# Minibinder design against a Piscirickettsiaceae efflux adaptor subunit

The target is the periplasmic adaptor subunit of an efflux transporter from Piscirickettsiaceae, possibly just one domain of it. The binding site is a patch of β-strands and neighbouring loops, with a mix of nonpolar and charged side chains.

Target sequence: MRRTVLLFLATCLSASAVWASDAPVQKAKKPPVPVIAYEVKPMAIPVHLQVLGRLESKESVDITANVTERVKALHFKDGEFVRKSQLLVELNAEEEFALLEEAKEAAEEAKRQYDRVKEIEGRGTVTRSLIDERYRQWKTAEAKRKVIQAQIADRRIYAPFAGQVGLRNISVGALVQPGTKIVSLDDTRQMRLDLLLPSRYLRDLKLGQAVEIESTSYLGRRFSGKLEVIAPRVDETIRMVKARAMVDNPKGELKSHMMVQAFIELPTQEQLMVPNTAILMLGDRQFVYRMVPGQKPDVYQLERVEIETGERRNRMTQVVSGLETGEWVVSQGLMGISLNRPVTIKAMQHGQPQPELLKKSSSQSAVDVSTPAGDR

Starting minibinder, 63 residues: MDEKVQKMKDAIKSYPPYMQIKAEQFIKMFLKDNKDPSDEEVEEFLKQLKELMKLFEKRKEEQ

Backbone model:
């Protein structure tokens, strides 16, 4: 009973469908979608480079002994700031000082003997051979004195640079050996900042260029530095080059091993830019719709083109690769477009995205723009 | 070692794609300078990286 009633209803509906028009209503072609187009062209814009970096002390050494000897005196306190060439450690050198006095006296005597024969050069029995012999004796005595001075110098340890000493573990009277660590010395008044820079900007980077940094430890503050070195080798795997800046740290606020971000303003240069609104994200890949001439004048077909992007500025994004000057892309009106549906140009965008362009009637901007593929 | 490298890569997966690229580059620089980092060194690096990447994104948006 239920199937017989449904069959009769289906038969009546089929008959009614035959009576209805058979015109293929769904065969009507959809009109082209109106879009805002943008012509890819070089734009002269400032490049604002933002990168990560890591800080290290400008100089860092361990102050070590050069000889086996006892510590006679320490001329610093733990954590003290010391000057370049400041005496830090005095080792016992009593024997060497006595030997130095002996060598000084011997060198002075040899000089007096030379001066006597030199003063009377060319008089009486004074020969050149005697003058030469006394000169050699004097120079030999001077060399011996210098050797002992070097031995004393090995027993006096000076700061190689100005900086802050660490905590010592050595006391007066301790026996030290070559390589024994006495104290660390760190120059943190300037910091070395190691940066990774995109290799595509190497041409625009100059030594001495201003670098500003910000640390998470000092939010809202910028520390100043200057680009000092660009490494000669590019890391081909990541297309980056290592660079080094020097950053002023007069108050000691920045510490070794801090990770920071850095800001470098590059000179204004021409770059291919597209509106941010033209870019499609599919996962981690980026695309634009490139416009190519269709069958009719003023009607275009779309190609989805993968691009590589760079810096973003003023609602524009740099195109590193994937597009060429003079190509047209869809900037606005991406809703409702597909690769199988043609588009028409409602207006040309001549700068930053302007949301109101889609709301205007067909604008004069389309009349003022030559067709990008007129020859095709 | 491979486990530590994978741990660092996994930690950055939640970032936007452009930030993942920056973080990976910085991880490679860290590993070049520290061939065999301890577990503690890796954890401290990732902690600092997380804080720094948040600041990086904030400053990028201000451009």
């Amino acid at each position: 009973m239920r199937r017989t009633v449904l069959l009769f209803l289906a038969t009546c509906l089929s008959a009614s469908a035959v009576w209805a028009s058979d015109a293929p209503v769904q065969k009507a072609k959809k009109p082209p979608v109106p879009v805002i187009a943008y012509e890819v062209k070089p734009m002269a814009i400032p490049v604002h480079l933002q990168v990560l970096g890591r800080l290290e002390s400008k100089e860092s050494v361990d102050i070590t002994a050069n000889v086996t000897e006892r510590v006679k005196a320490l001329h610093f306190k733990d954590g003290e700031f010391v000057r370049k060439s400041q005496l830090l450690v005095e080792l016992n050198a009593e024997e060497e000082f006595a030997l130095l006095e002996e060598a000084k006296e011997a060198a002075e005597e040899a000089k007096r003997q030379y001066d006597r024969v030199k003063e009377i050069e060319g008089r009486g029995t004074v020969t050149r051979s005697l003058i030469d012999e006394r000169y050699r004796q004097w120079k030999t005595a001077e060399a011996k004195r210098k050797v002992i001075q070097a031995q004393i110098a090995d027993r006096r340890i000076y700061a190689p640079f100005a900086g802050q000493v660490g905590l010592r573990n050595i006391s007066v009277g301790a026996l030290v050996q070559p390589g024994t660590k006495i104290v660390s010395l760190d120059d943190t008044r300037q910091m070395r900042l190691d940066l990774l820079l995109p290799s595509r900007y190497l041409r625009d980077l100059k030594l001495g260029q201003a670098v500003e940094i910000e640390s998470t430890s000092y939010l809202g503050r910028r520390f100043s530095g200057k680009l000092e070195v660009i490494a000669p080798r590019v890391d081909e795997t990541i297309r980056m080059v290592k660079a080094r800046a020097m950053v002023d740290n007069p108050k000691g606020e920045l510490k070794s091993h801090m990770m920071v971000q850095a800001f470098i303003e590059l000179p204004t240069q021409e770059q291919l830019m597209v509106p941010n609104t033209a870019i499609l994200m599919l996962g981690d890949r980026q695309f634009v719709y490139r416009m190519v001439p269709g069958q009719k004048p003023d009607v275009y077909q779309l190609e989805r083109v993968e691009i590589e992007t760079g810096e973003r500025r003023n609602r524009m994004t740099q195109v590193v690769s994937g597009l060429e000057t003079g190509e047209w892309v869809v900037s606005q009106g991406l809703m409702g477009i597909s690769l199988n549906r043609p588009v028409t140009i409602k207006a040309m965008q001549h700068g930053q995205p302007q949301p109101e362009l889609l709301k205007k009637s067909s604008s004069q901007s389309a009349v003022d723009v030559s067709t990008p593929a007129g020859d095709r | 070692m491979d486990e530590k490298v994978q741990k660092m890569k996994d930690a950055i997966k939640s970032y936007p794609p452009y930030m993942q690229i920056k973080a990976e580059q910085f991880i490679k620089m860290f590993l070049k300078d520290n061939k065999d980092p301890s577990d503690e060194e890796v954890e401290e690096f990732l902690k600092q990286l997380k804080e720094l990447m948040k600041l990086f994104e904030k400053r990028k948006e201000e451009q």

In the starting design, binder helix 2 lies against target L52, G53, R54, L196, I238 and M240. Helix 3 covers target Q50 to L52 and M259 to Q261, and reaches E214 and L219. Both chains have a leucine at position 52. All structures and effects on binding described here are computed predictions, not measurements.

Round 1. With F56L, predicted affinity decreases sharply. Binder F56, in helix 3, rests on target Q50, V51 and L52, and its backbone hydrogen-bonds to Q50. The leucine variant has no reliable placement, which suggests that a smaller aliphatic side chain cannot cover this strand as the ring does.

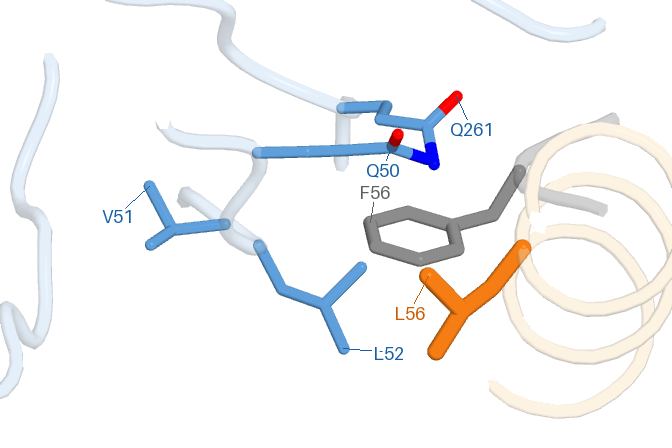
F56L beside target Q50, V51, L52 and Q261, with the old side chain in gray, the new one in orange and target residues in blue. Each close-up shows one of several predicted models, with close polar atoms joined by dashes; the description keeps to bonds found in a majority of the models.

Round 2. F26L is predicted to be neutral and is not kept. In helix 2, F26 spans target L52, G53, R54 and M259, whereas leucine reaches only L52 and M259. Elsewhere, binder D33 loses its salt bridge to target K242, while binder M29 gains a backbone hydrogen bond to target R54. Leucine may preserve the nonpolar contacts that matter most.

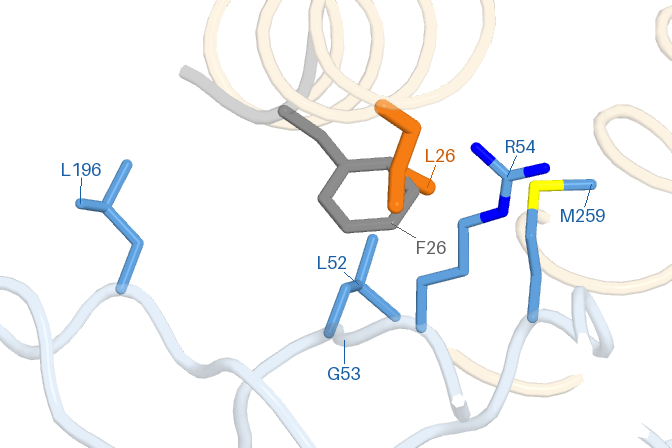
F26L with target L52, G53, R54, L196 and M259.

Round 3. L55V scores far below the starting design. Binder L55 lies against target E214, T216, L219 and Q261, and the variant cannot be placed with confidence. Valine is shorter and β-branched, so it may both fall short of this patch and weaken helix 3.

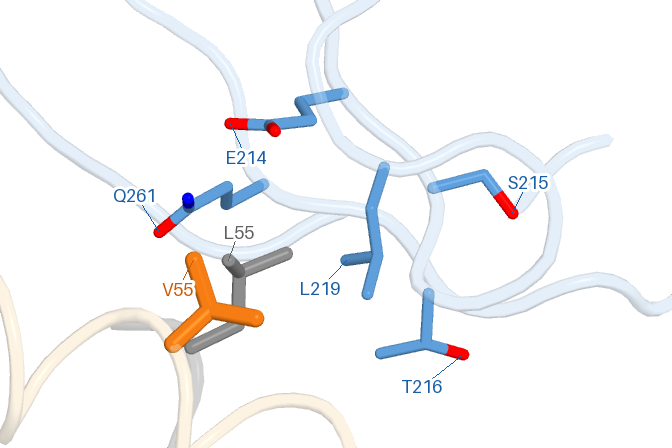
L55V near target E214, T216, L219 and Q261.

Round 4. The pair F30E and F56S is disfavored by the calculation. E30 keeps the contact that F30 makes with target R54 and adds a salt bridge to it. S56 trades the ring's contacts with target Q50, V51 and L52 for a hydrogen bond to Q261. Round 1 makes the lost ring the likelier cause, though the two mutations are not separated.

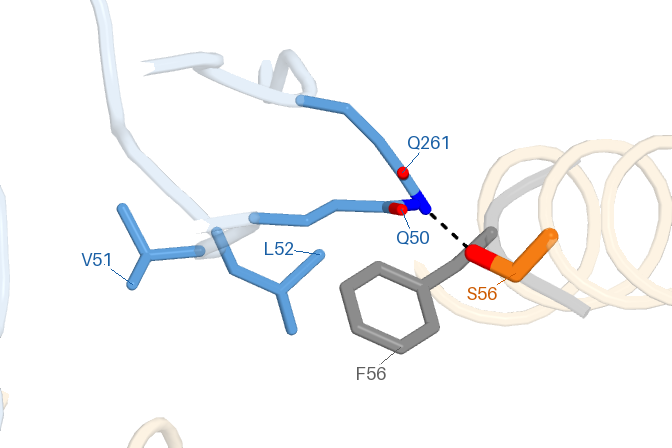
F56S with target Q50, V51, L52 and Q261.

Round 5. Together, P17E and E51D leave predicted affinity about the same, and neither is kept. P17 has no steady target contact, while E17 sits near the like-charged target D284. D51 settles against target T216, which E51 only grazes. These effects may be small or may cancel.

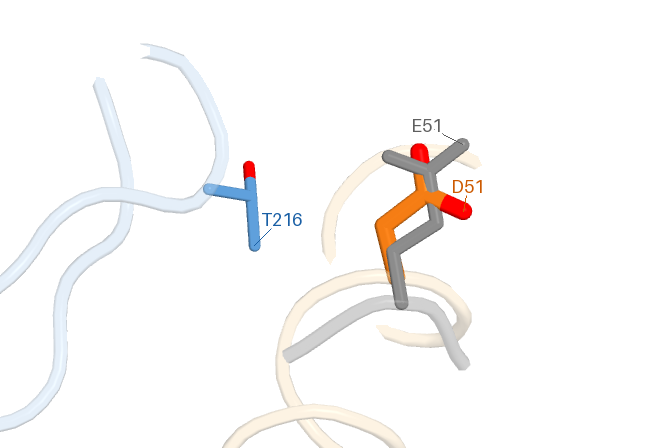
E51D beside target T216.

Round 6. F26K is predicted to be strongly deleterious. The variant has no dependable binding mode. Lysine would put a charge where the ring meets nonpolar target L52 and M259, next to positive R54, so both burial and repulsion may count against it.

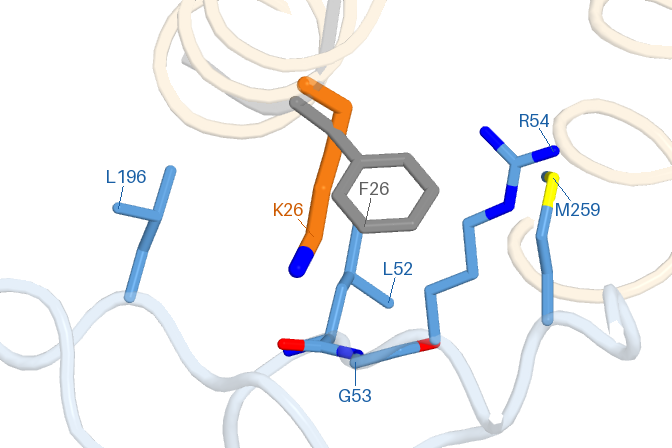
F26K among target L52, G53, R54, L196 and M259.

Round 7. F26Y scores far below the starting design, and its position on the target is uncertain. Tyrosine adds only a hydroxyl to the ring that lies on target L52, G53, R54 and M259. Since leucine is tolerated and lysine is not, this spot seems to reject polar groups, and it may also lack room.

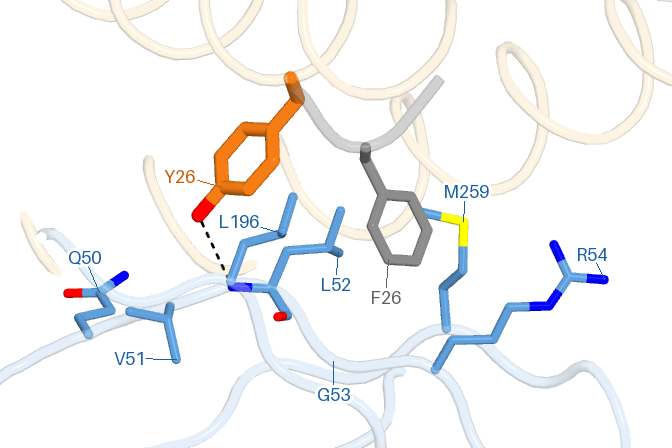
F26Y with target Q50 to R54, L196 and M259.

Round 8. Predicted affinity decreases with L55M. No trustworthy complex shows whether methionine keeps leucine's contacts with target E214, T216, L219 and Q261. Both side chains are nonpolar, so leucine's shape and lower flexibility probably matter.

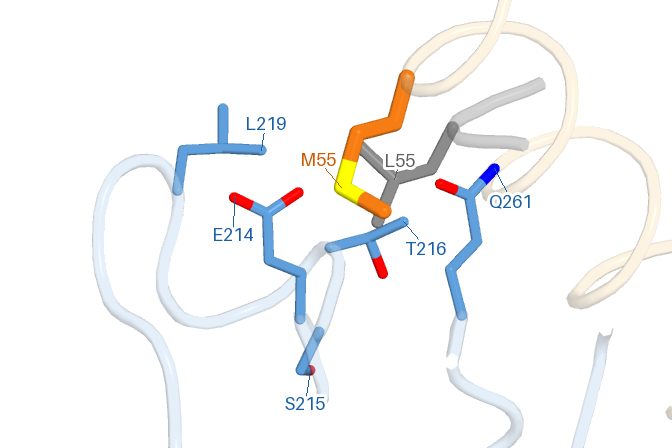
L55M near target E214, T216, L219 and Q261.

Round 9. The calculation strongly disfavors Q48S. Binder Q48 leans on target M259 and hydrogen-bonds to its backbone. The variant is not reliably placed, and serine is probably too short to make that bond from helix 3.

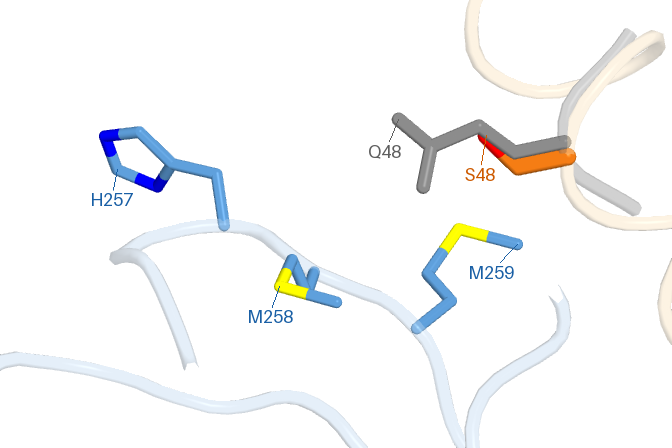
Q48S beside target H257, M258 and M259.

Round 10. M19P is predicted to be beneficial, giving a new best design so far. M19 has no steady target contact, and P19 only brushes target R312. Other contacts appear, however: binder P17 meets target M281, binder Y18 meets target R312, and binder K60 hydrogen-bonds to the R312 backbone. Binder R59 loses touch with target Q261. Proline may act indirectly, by shaping the start of helix 2.

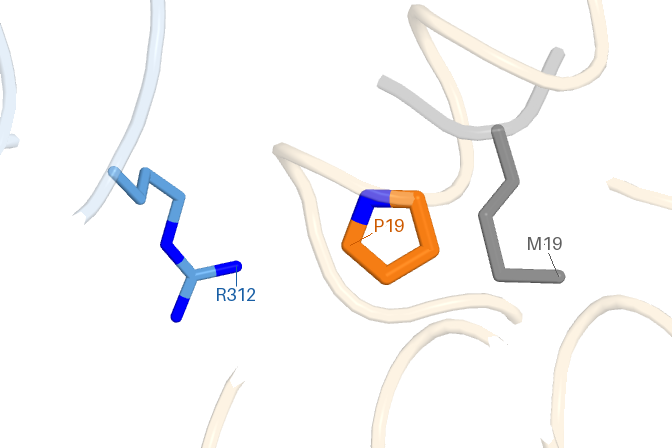
M19P beside target R312.

Round 11. F45W scores far below the best design so far. Binder F45 sits on target M259, and the tryptophan variant finds no convincing placement. The larger ring may crowd the nonpolar binder side chains gathered around that methionine.

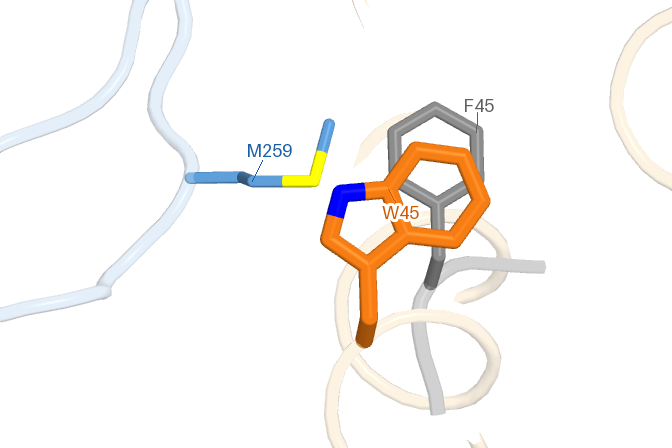
F45W with target M259.

Round 12. Predicted affinity increases with Q20R and F56Y, and both are carried forward. Q20 has no steady target contact, but R20 hydrogen-bonds to the backbone of target G283. Y56 stays on target Q50 and L52, though not V51, and adds a hydrogen bond to the Q50 backbone. Binder M53 loses contact with target L52. Either new bond could explain the gain, so neither mutation can be credited alone.

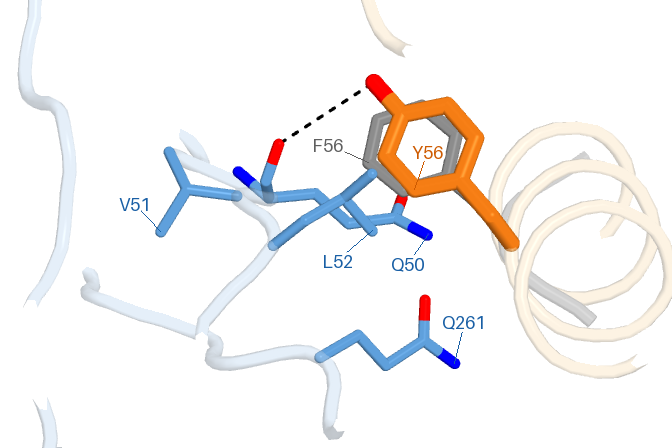
F56Y with target Q50, V51, L52 and Q261.

Round 13. Q48I is strongly disfavored by the calculation. In the best design so far, Q48 hydrogen-bonds to the backbone of target H257 and M259. An isoleucine side chain cannot form these bonds, which may be why the variant has no well-defined binding mode.

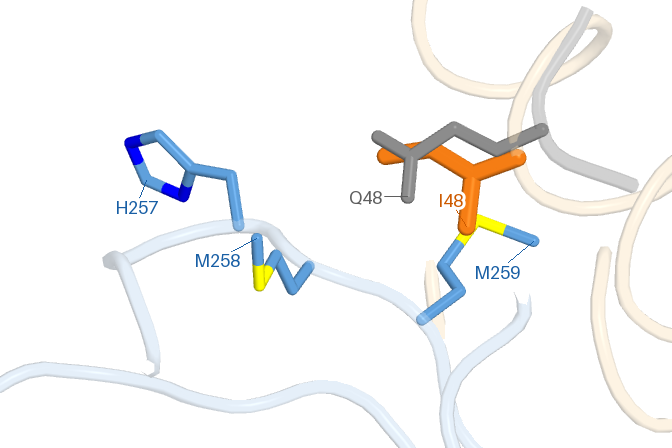
Q48I beside target H257, M258 and M259.

Round 14. M29L scores above the best design so far and is kept. M29 lies on target D194, L195 and L196, whereas L29 lies on R54 and the binder shifts. Binder Y18 leaves target R312 for V51 and L52, hydrogen-bonding to the latter's backbone. Binder F30 loses its contact with target R54, and binder K32 its salt bridge to target D235. The gain may owe as much to the new seating as to leucine itself.

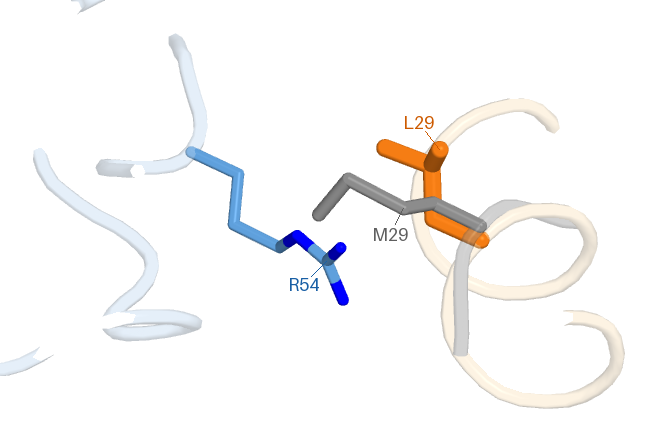
M29L beside target R54.

Round 15. Combining Q48M and M53V is predicted to be highly deleterious. By now binder Q48 only grazes target M259, and binder M53 is back on target L52. The variant cannot be placed reliably, so the contacts do not show whether the lost amide or the shorter, β-branched valine is responsible.

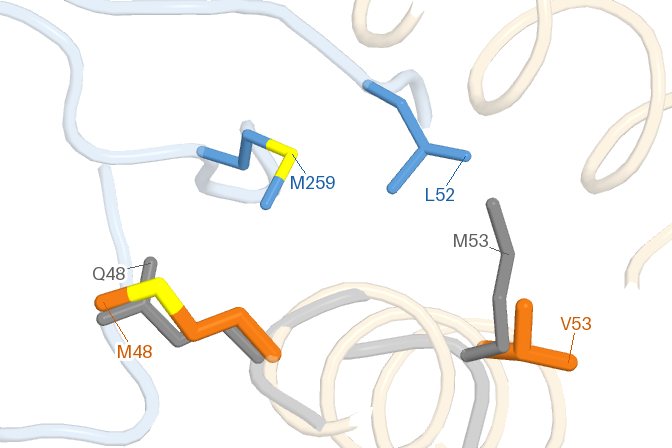
Q48M and M53V with target L52 and M259.

Round 16. L55S brings a large decrease in predicted affinity. Leucine still covers target E214, T216, L219 and Q261, and the serine variant has no clear position. A small polar side chain probably leaves this patch unfilled, in line with the need for a close fit suggested by valine and methionine.

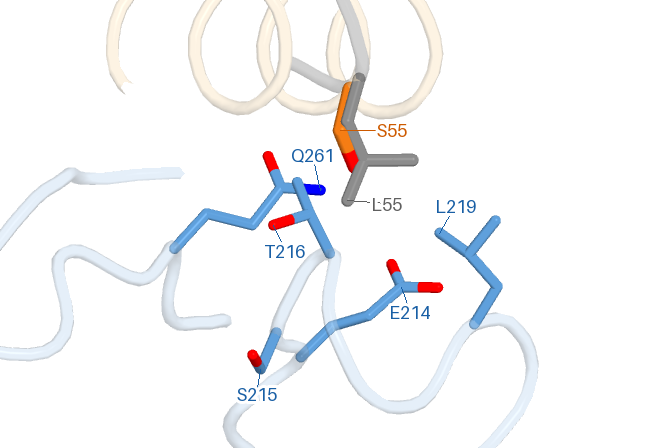
L55S near target E214, T216, L219 and Q261.

Round 17. K22N scores about level with the best design so far and is not kept. K22 touches target L52 and L196, and N22 retains only L52. New contacts may compensate: binder Y18 reaches target P198 and the L196 backbone, and binder I21 meets target M240.

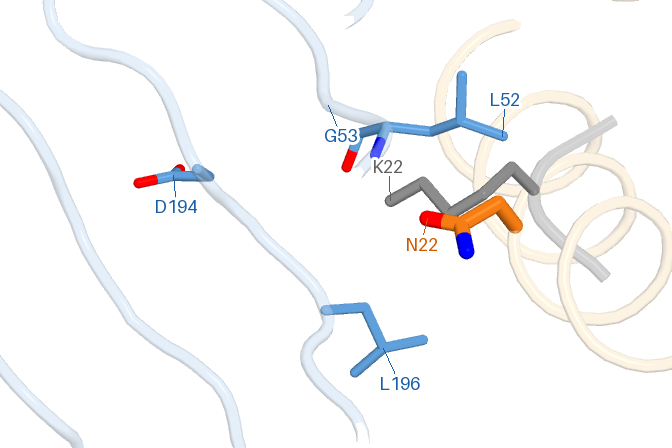
K22N with target L52, G53, D194 and L196.

The best design overall comes from round 14. It carries M19P, Q20R, M29L and F56Y, scores far above the starting design, and has a confidently predicted interface.

Final sequence: MDEKVQKMKDAIKSYPPYPRIKAEQFIKLFLKDNKDPSDEEVEEFLKQLKELMKLYEKRKEEQ

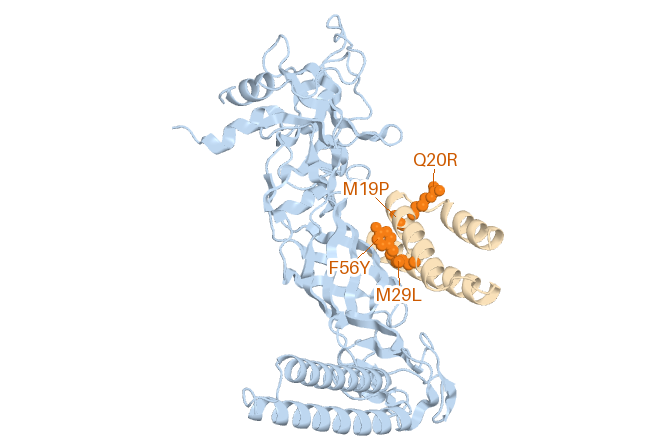
The final complex, with the target in pale blue, the binder in pale orange and the side chains that differ from the start as orange spheres.

Against this target, the predictions favor a closely fitted nonpolar core over target L52 and M259, supplied by binder F26, F45, L49, L52 and M53. On the binder, position 26 accepts phenylalanine or leucine, 45 prefers phenylalanine to tryptophan, 55 prefers leucine to every alternative tried, and 56 does best with an aromatic ring. Glutamine is favored at 48, although its backbone bonds are absent from the final complex.

Around that core, the calculation favors binder P19 and L29, and R20 together with Y56, though neither P19 nor R20 is among the final contacts. Binder Y18 lies on target V51 and L52, and salt bridges join binder D33 to target R54 and binder R59 to target E214. The predictions argue against polar groups at binder position 26, extra bulk at 45, loss of the amide at 48, and smaller side chains at 55 or 56.